# Mutants of a minibinder designed against a RimJ/RimL family N-acetyltransferase

The target is a RimJ/RimL family protein N-acetyltransferase from Rhizomicrobium.

Target sequence: MPISEVKIPHIETPRLILRGPRPEDFAPMLAMWQDPEVLTYFHSTGFSREDVWGRYLRIFGMWAVMGFGFFVVEDKASGAFAGVAGVFDTKRELDPPVPEGMPEAGWVLARAFHGKGYGTECMQAVFAWADEALNGPEIFCIMNPENQGSIRVAEKCGFAPWYICEHGGHPTKVMRRAPHGKPVTVA

Starting binder sequence: MEGETWTLKEIQEELYDYMKREGMSAGAVRALELVMAAILAVLPPEERERVEKELEEVRAKFERER

All structures and effects described here are computed predictions, and none rests on a binding measurement.

## 1. M1F and L8W

In the starting binder, Met1 rests on target Trp129, while Leu8, in the first helix, lies against target Ser4 and shares a backbone hydrogen bond with it. Predicted binding to the target after M1F and L8W is reduced, and the starting design remains the running best.

The mutant cannot be placed reliably on the target. Both mutations introduce aromatic rings, and the bulky indole at position 8 may crowd the target's N-terminal segment, but their effects cannot be separated here.

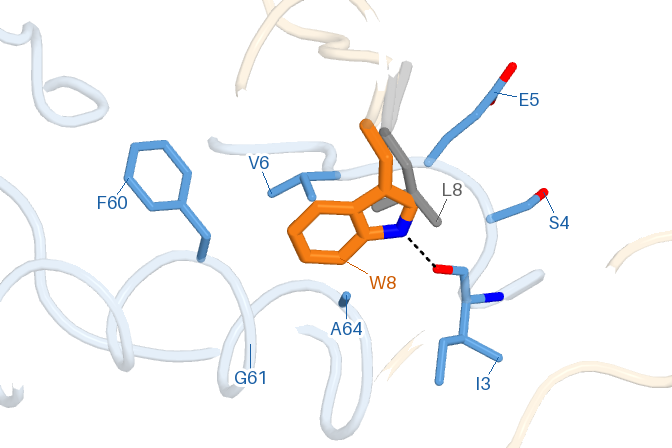
L8W is shown with target Ile3, Ser4, Val6 and Phe60, with the old side chain in gray, the new one in orange and target residues in blue. Each close-up shows one of several predicted models, with close polar atoms joined by dashes; the description keeps to bonds found in a majority of the models.

## 2. L8Q

Binder Leu8, the partner of target Ser4, is changed to glutamine on its own. The predicted outcome of L8Q is a large loss of binding to the target, and the mutation is dropped.

No dependable complex emerges. Glutamine is close to leucine in size but ends in a polar amide. Although the backbone hydrogen bond needs no particular side chain, nonpolar packing by leucine probably helps hold that backbone in position.

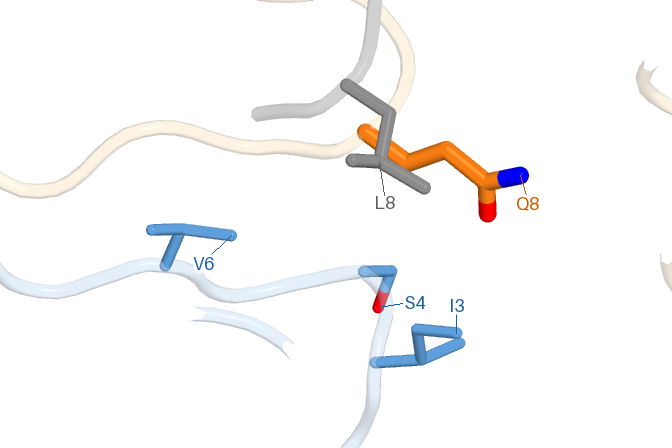
L8Q is shown beside target Ile3, Ser4 and Val6.

## 3. L32F

Leu32, in the binder's second helix, touches Leu57 on a target helix. Modelled binding with L32F worsens, so leucine stays.

Phe32 still meets target Leu57. Elsewhere, binder Val42 gains contact with target Val65, and the salt bridge from binder Glu4 to target Arg22 disappears. The larger, rigid ring finds no additional partner and may shift the way the binder sits.

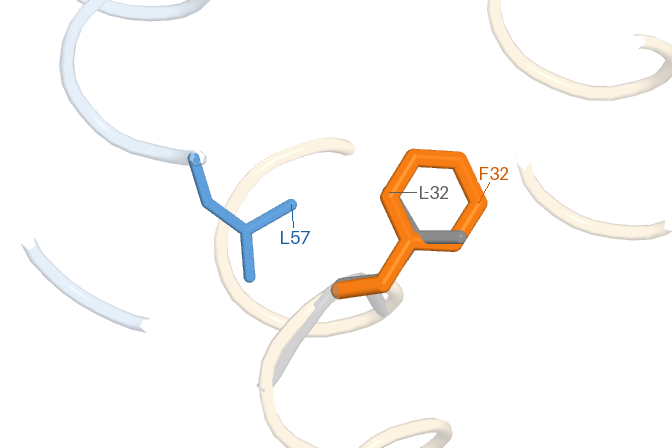
L32F is shown next to target Leu57.

## 4. E14M and V42N

Glu14, in the binder's first helix, only grazes target Pro23, and Val42, in the second, has marginal contact with target Ile3 and Val65. Applied to this binder, E14M and V42N are predicted to be strongly beneficial for binding the target. The double mutant becomes the running best.

Met14 lies against target Pro23 and Phe60, and Asn42 against target Val65. Binder Trp6 gains contacts with target Ile8, Gly20 and Phe60, while binder Leu15 loses Pro23. Replacing a carboxylate with a flexible, nonpolar side chain plausibly suits the hydrophobic surface of Pro23 and Phe60. Neither mutation is tested alone, however, so the gain belongs to the pair.

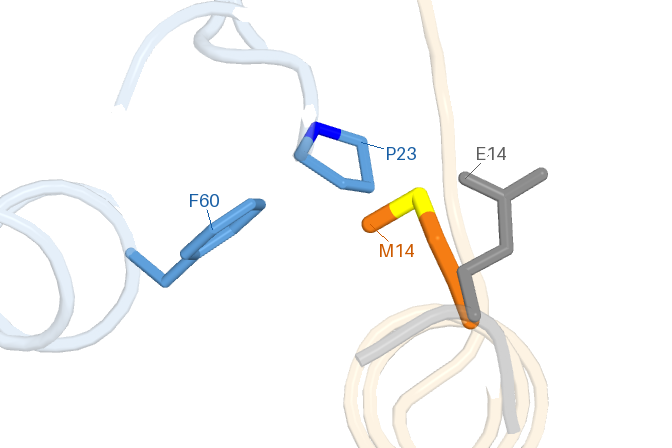
E14M is shown with target Pro23 and Phe60.

## 5. G3D

Gly3, in the binder's strand, makes only glancing contact with target Ile8, Pro9 and His10. Predicted binding to the target after G3D is essentially unchanged, and the mutation is not carried forward.

Asp3 forms a salt bridge with target Lys7, touches Lys7 and Pro9, and hydrogen-bonds to the backbone of target His10. Binder Leu15 also regains target Pro23. These additions bring no evident benefit, perhaps because the new polar interactions only repay the cost of taking the charged groups out of water.

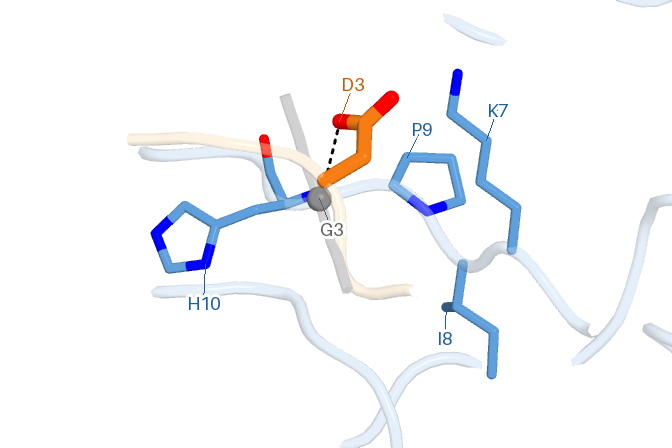
G3D is shown alongside target Lys7, Ile8, Pro9 and His10.

## 6. A28L

Ala28, in the binder's second helix, sits against target Trp53 and accepts a hydrogen bond from it through its backbone. The predicted outcome of A28L is a large loss of binding to the target, and alanine is retained.

The mutant has no well-defined position on the target. A methyl group probably allows the helix to approach Trp53 closely, whereas the branched leucine may obstruct that approach despite being hydrophobic.

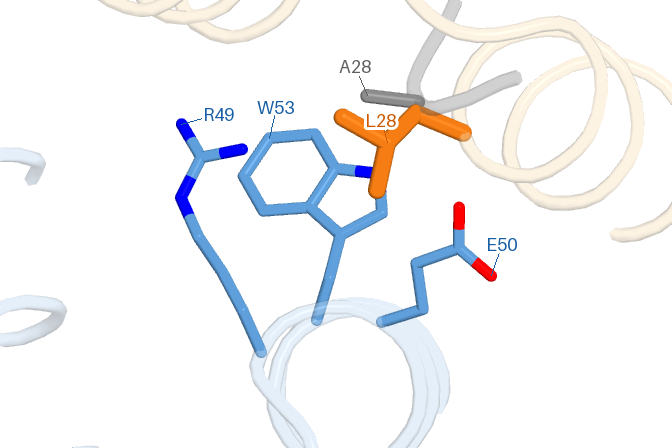
A28L is shown with target Arg49, Glu50 and Trp53.

## 7. A28H

The same binder alanine, which touches and hydrogen-bonds to target Trp53, is now replaced by histidine. Modelled binding with A28H worsens, and the running best stands.

His28 preserves both interactions with Trp53, so the contacts do not account for the decline. A flat ring may be easier to accommodate than leucine's branched end while still fitting less comfortably than alanine.

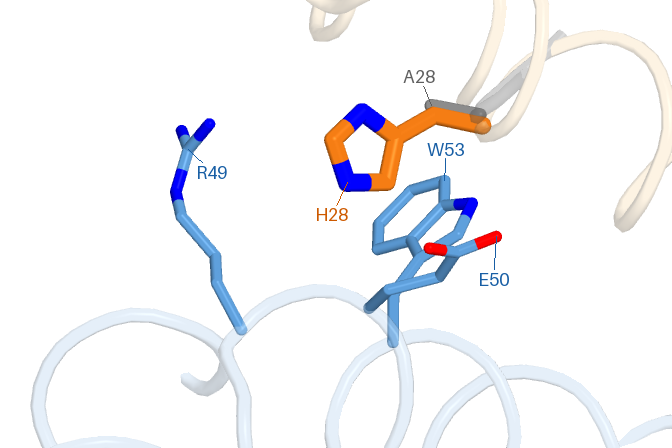
A28H is shown among target Arg49, Glu50 and Trp53.

## 8. L8W and L32M

This mutant alters binder Leu8, which contacts target Ser4, and binder Leu32, which contacts target Leu57. Together, L8W and L32M are predicted to be strongly detrimental to binding the target, and neither is kept.

The complex is too uncertain for contacts to be assigned. Both mutants containing Trp8 behave this way, which casts suspicion on the indole, but each carries a second mutation and Met32 may contribute here.

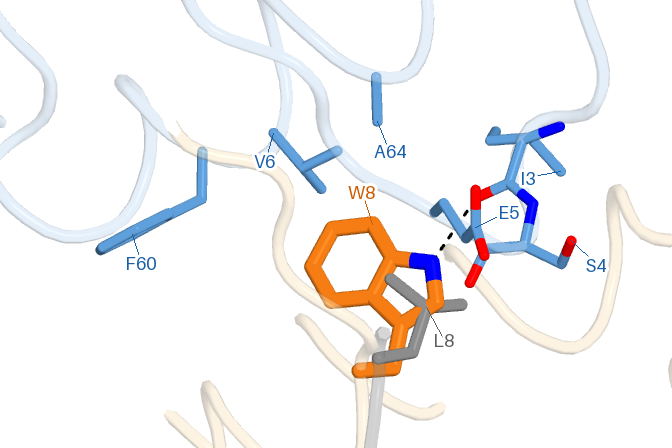
L8W is shown near target Ile3, Ser4, Glu5, Val6, Phe60 and Ala64.

## 9. M14V and V35Y

In the running best, binder Met14 covers target Pro23 and Phe60, and binder Val35, in the second helix, touches target Leu57. Predicted binding to the target after M14V and V35Y is sharply reduced, so both are discarded.

No convincing binding arrangement is found. Valine is shorter than methionine and less favorable in a helix, so it may fail to span Pro23 and Phe60. Tyrosine may be too large for the space against the target helix. Either effect, or both, could be responsible.

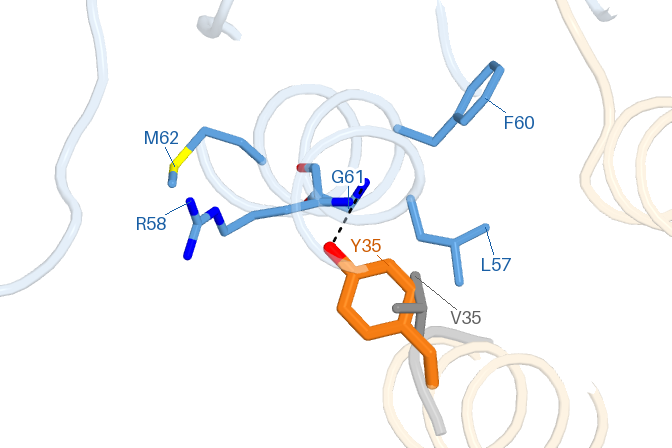
V35Y is shown with target Leu57, Arg58, Phe60, Gly61 and Met62.

## 10. M19Y

Met19, in the binder's first helix, is one of several residues gathered around target Trp53. The predicted outcome of M19Y is a large loss of binding to the target, and methionine remains.

The model no longer places the binder with any certainty. Methionine can bend to follow the face of an indole, and the stiffer, wider tyrosine probably cannot reproduce that fit among its neighbors.

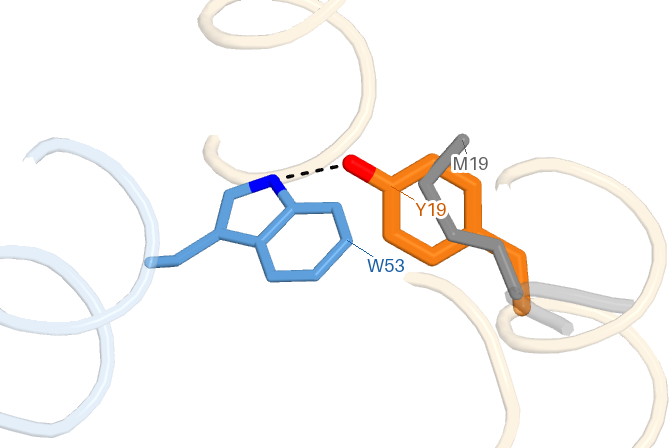
M19Y is shown beside target Trp53.

## 11. L8F

Binder Leu8, with its side-chain contact and backbone hydrogen bond to target Ser4, is replaced by phenylalanine. Modelled binding with L8F worsens, leaving the running best in place.

Phe8 keeps both interactions and also reaches target Glu5, Val6 and Ala64. Touching more residues evidently need not mean fitting better. Taken with the glutamine and tryptophan mutants, this suggests that the site prefers a nonpolar side chain of about leucine's size.

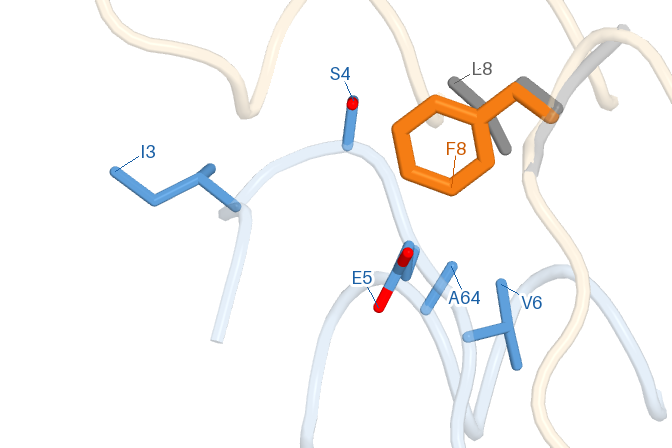
L8F is shown with target Ile3, Ser4, Glu5, Val6 and Ala64.

## 12. R50K

Arg50, in the binder's third helix, forms a hydrogen bond with target Ser4. Applied to this binder, R50K is predicted to be roughly neutral for binding the target, and it is not adopted.

Lys50 keeps the positive charge but has no persistent contact with the target. The arginine's hydrogen bond therefore seems to add little, possibly because water readily substitutes for it.

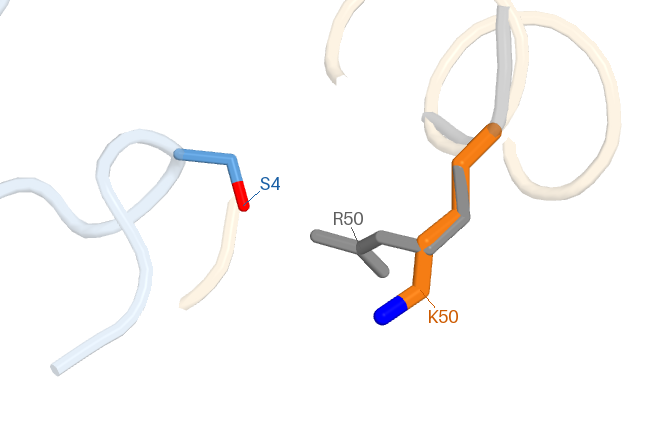
R50K is shown near target Ser4.

## 13. Y18K

Tyr18, in the binder's first helix, nestles against target Pro23, Phe26 and Trp53. Predicted binding to the target after Y18K is greatly reduced, and tyrosine is kept.

Lys18 touches the same residues and adds a hydrogen bond to the backbone of Pro23, while binder Trp6 loses contact with target Phe60. A narrow, charged side chain is probably a poor substitute for a broad ring against these nonpolar target rings, and the extra hydrogen bond does not compensate.

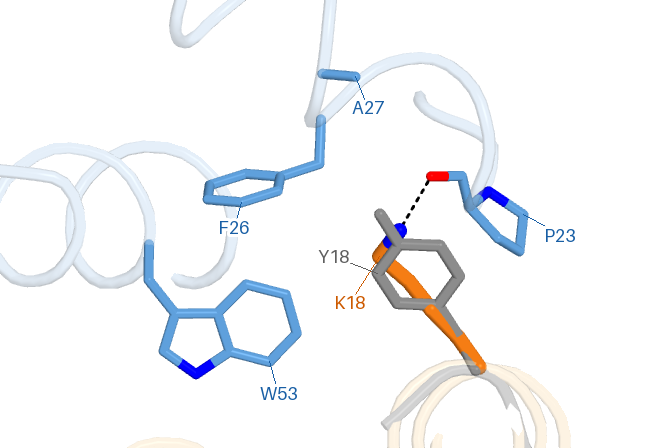
Y18K is shown with target Pro23, Phe26, Ala27 and Trp53.

## 14. M19A and A28E

Binder Met19 and Ala28 both lie against target Trp53, with Ala28 also providing the backbone hydrogen bond. The predicted outcome of M19A and A28E is a loss of binding to the target, and the pair is set aside.

Ala19 has no lasting target contact. Glu28 retains both interactions with Trp53 and adds a salt bridge to target Arg49. Lost packing at position 19 may outweigh the new ion pair, although glutamate could itself be unfavorable, as leucine and histidine are at position 28.

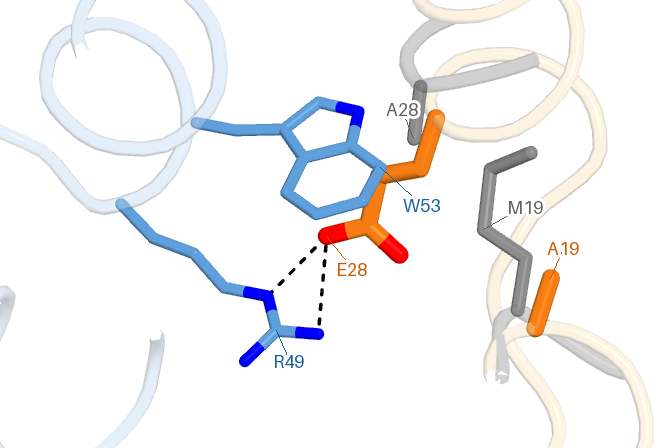
A28E and M19A are shown with target Arg49 and Trp53.

## 15. L8F and A28V

These mutations affect binder Leu8, beside target Ser4, and binder Ala28, beside target Trp53. Modelled binding with L8F and A28V worsens markedly, and neither is carried forward.

The mutant lacks a trustworthy bound structure. Because L8F alone gives a smaller decline and still docks on the same background, A28V appears to add to the damage. Valine branches next to the backbone and may interfere with the close approach to Trp53.

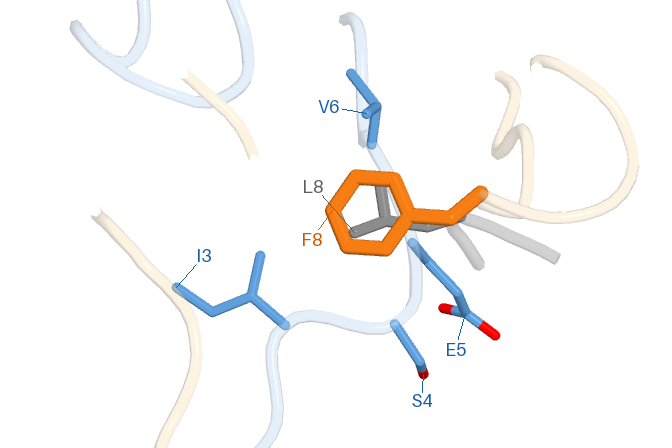
L8F is shown beside target Ile3, Ser4, Glu5 and Val6.

## 16. I11L

Ile11, in the binder's first helix, contacts target Val6 and Phe60. Applied to this binder, I11L is predicted to be beneficial for binding the target. This mutant, which retains E14M and V42N, becomes the running best.

Leu11 stays on Phe60 but no longer touches Val6. Binder Trp6 now rests against target Val6 and gives up target Gly20. Moving the side-chain branch farther from the backbone may let Leu11 and Trp6 share this hydrophobic surface more comfortably, and leucine's greater preference for helices could also help.

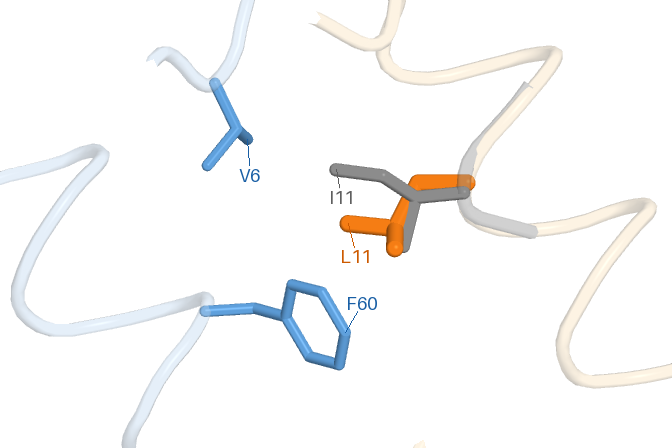
I11L is shown with target Val6 and Phe60.

## 17. G3D and M19A

Binder Gly3 only brushes target Ile8, Pro9 and His10, whereas binder Met19 lies on target Trp53. Predicted binding to the target after G3D and M19A is reduced, so the running best is unchanged.

Asp3 again pairs with target Lys7, touches Pro9 and hydrogen-bonds to the His10 backbone, while Ala19 loses Trp53. Binder Leu15 trades target Tyr56 and Phe60 for Leu57, and binder Thr5 loses target Lys7. Binder Met1 and Leu32 gain target His10 and Trp53, respectively. Since G3D was neutral earlier, shortening Met19 is the likelier cause, though M19A is never tested alone.

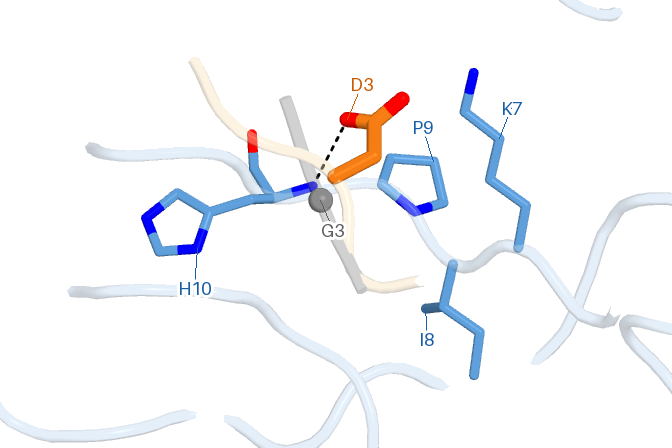
G3D is shown with target Lys7, Ile8, Pro9 and His10.

## The resulting design and the target's preferences

The best design overall is mutant 16, carrying I11L, E14M and V42N. Its interface is modelled with confidence, and it is predicted to bind far better than the starting design.

Final binder sequence: MEGETWTLKELQEMLYDYMKREGMSAGAVRALELVMAAILANLPPEERERVEKELEEVRAKFERER

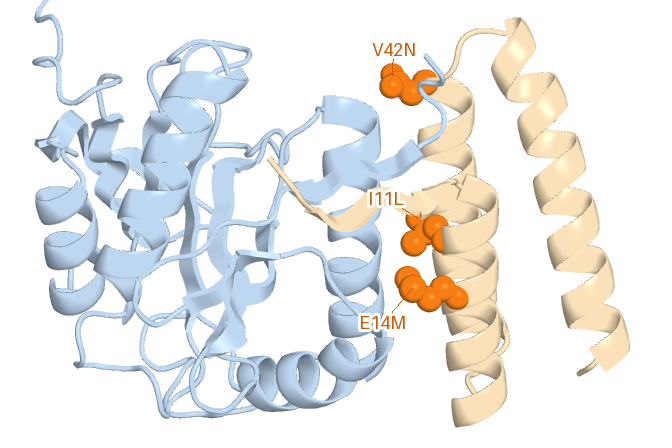
The whole final complex is shown with the target in pale blue, the binder in pale orange and the side chains that differ from the start as orange spheres.

The predictions favor a binder that pairs its backbone with the target's N-terminal segment and covers the adjacent hydrophobic surface. Binder Glu2, Glu4, Trp6 and Leu8 make backbone hydrogen bonds with target His10, Ile8, Val6 and Ser4, respectively. Binder Trp6, Leu11, Met14 and Leu15 surround target Phe60, while binder Tyr18, Met19, Met24 and Ala28 surround target Trp53. Binder Leu32, Val35, Ile39 and Asn42 follow the target helix from Leu57 to Val65.

On the binder, the favored side chains are leucine at 8, 11 and 32, an aromatic ring at 18, flexible methionine at 19 and small alanine at 28. Methionine at 14 and asparagine at 42 are favored as a pair. The predictions argue against added bulk at 8, 28 and 32, and possibly 35, against a polar residue at 8 or a charged one at 18, and against tyrosine or probably alanine at 19. Polar contacts from positions 3 and 50 make little predicted difference, so the fit of the nonpolar side chains appears to matter more than additional salt bridges or hydrogen bonds.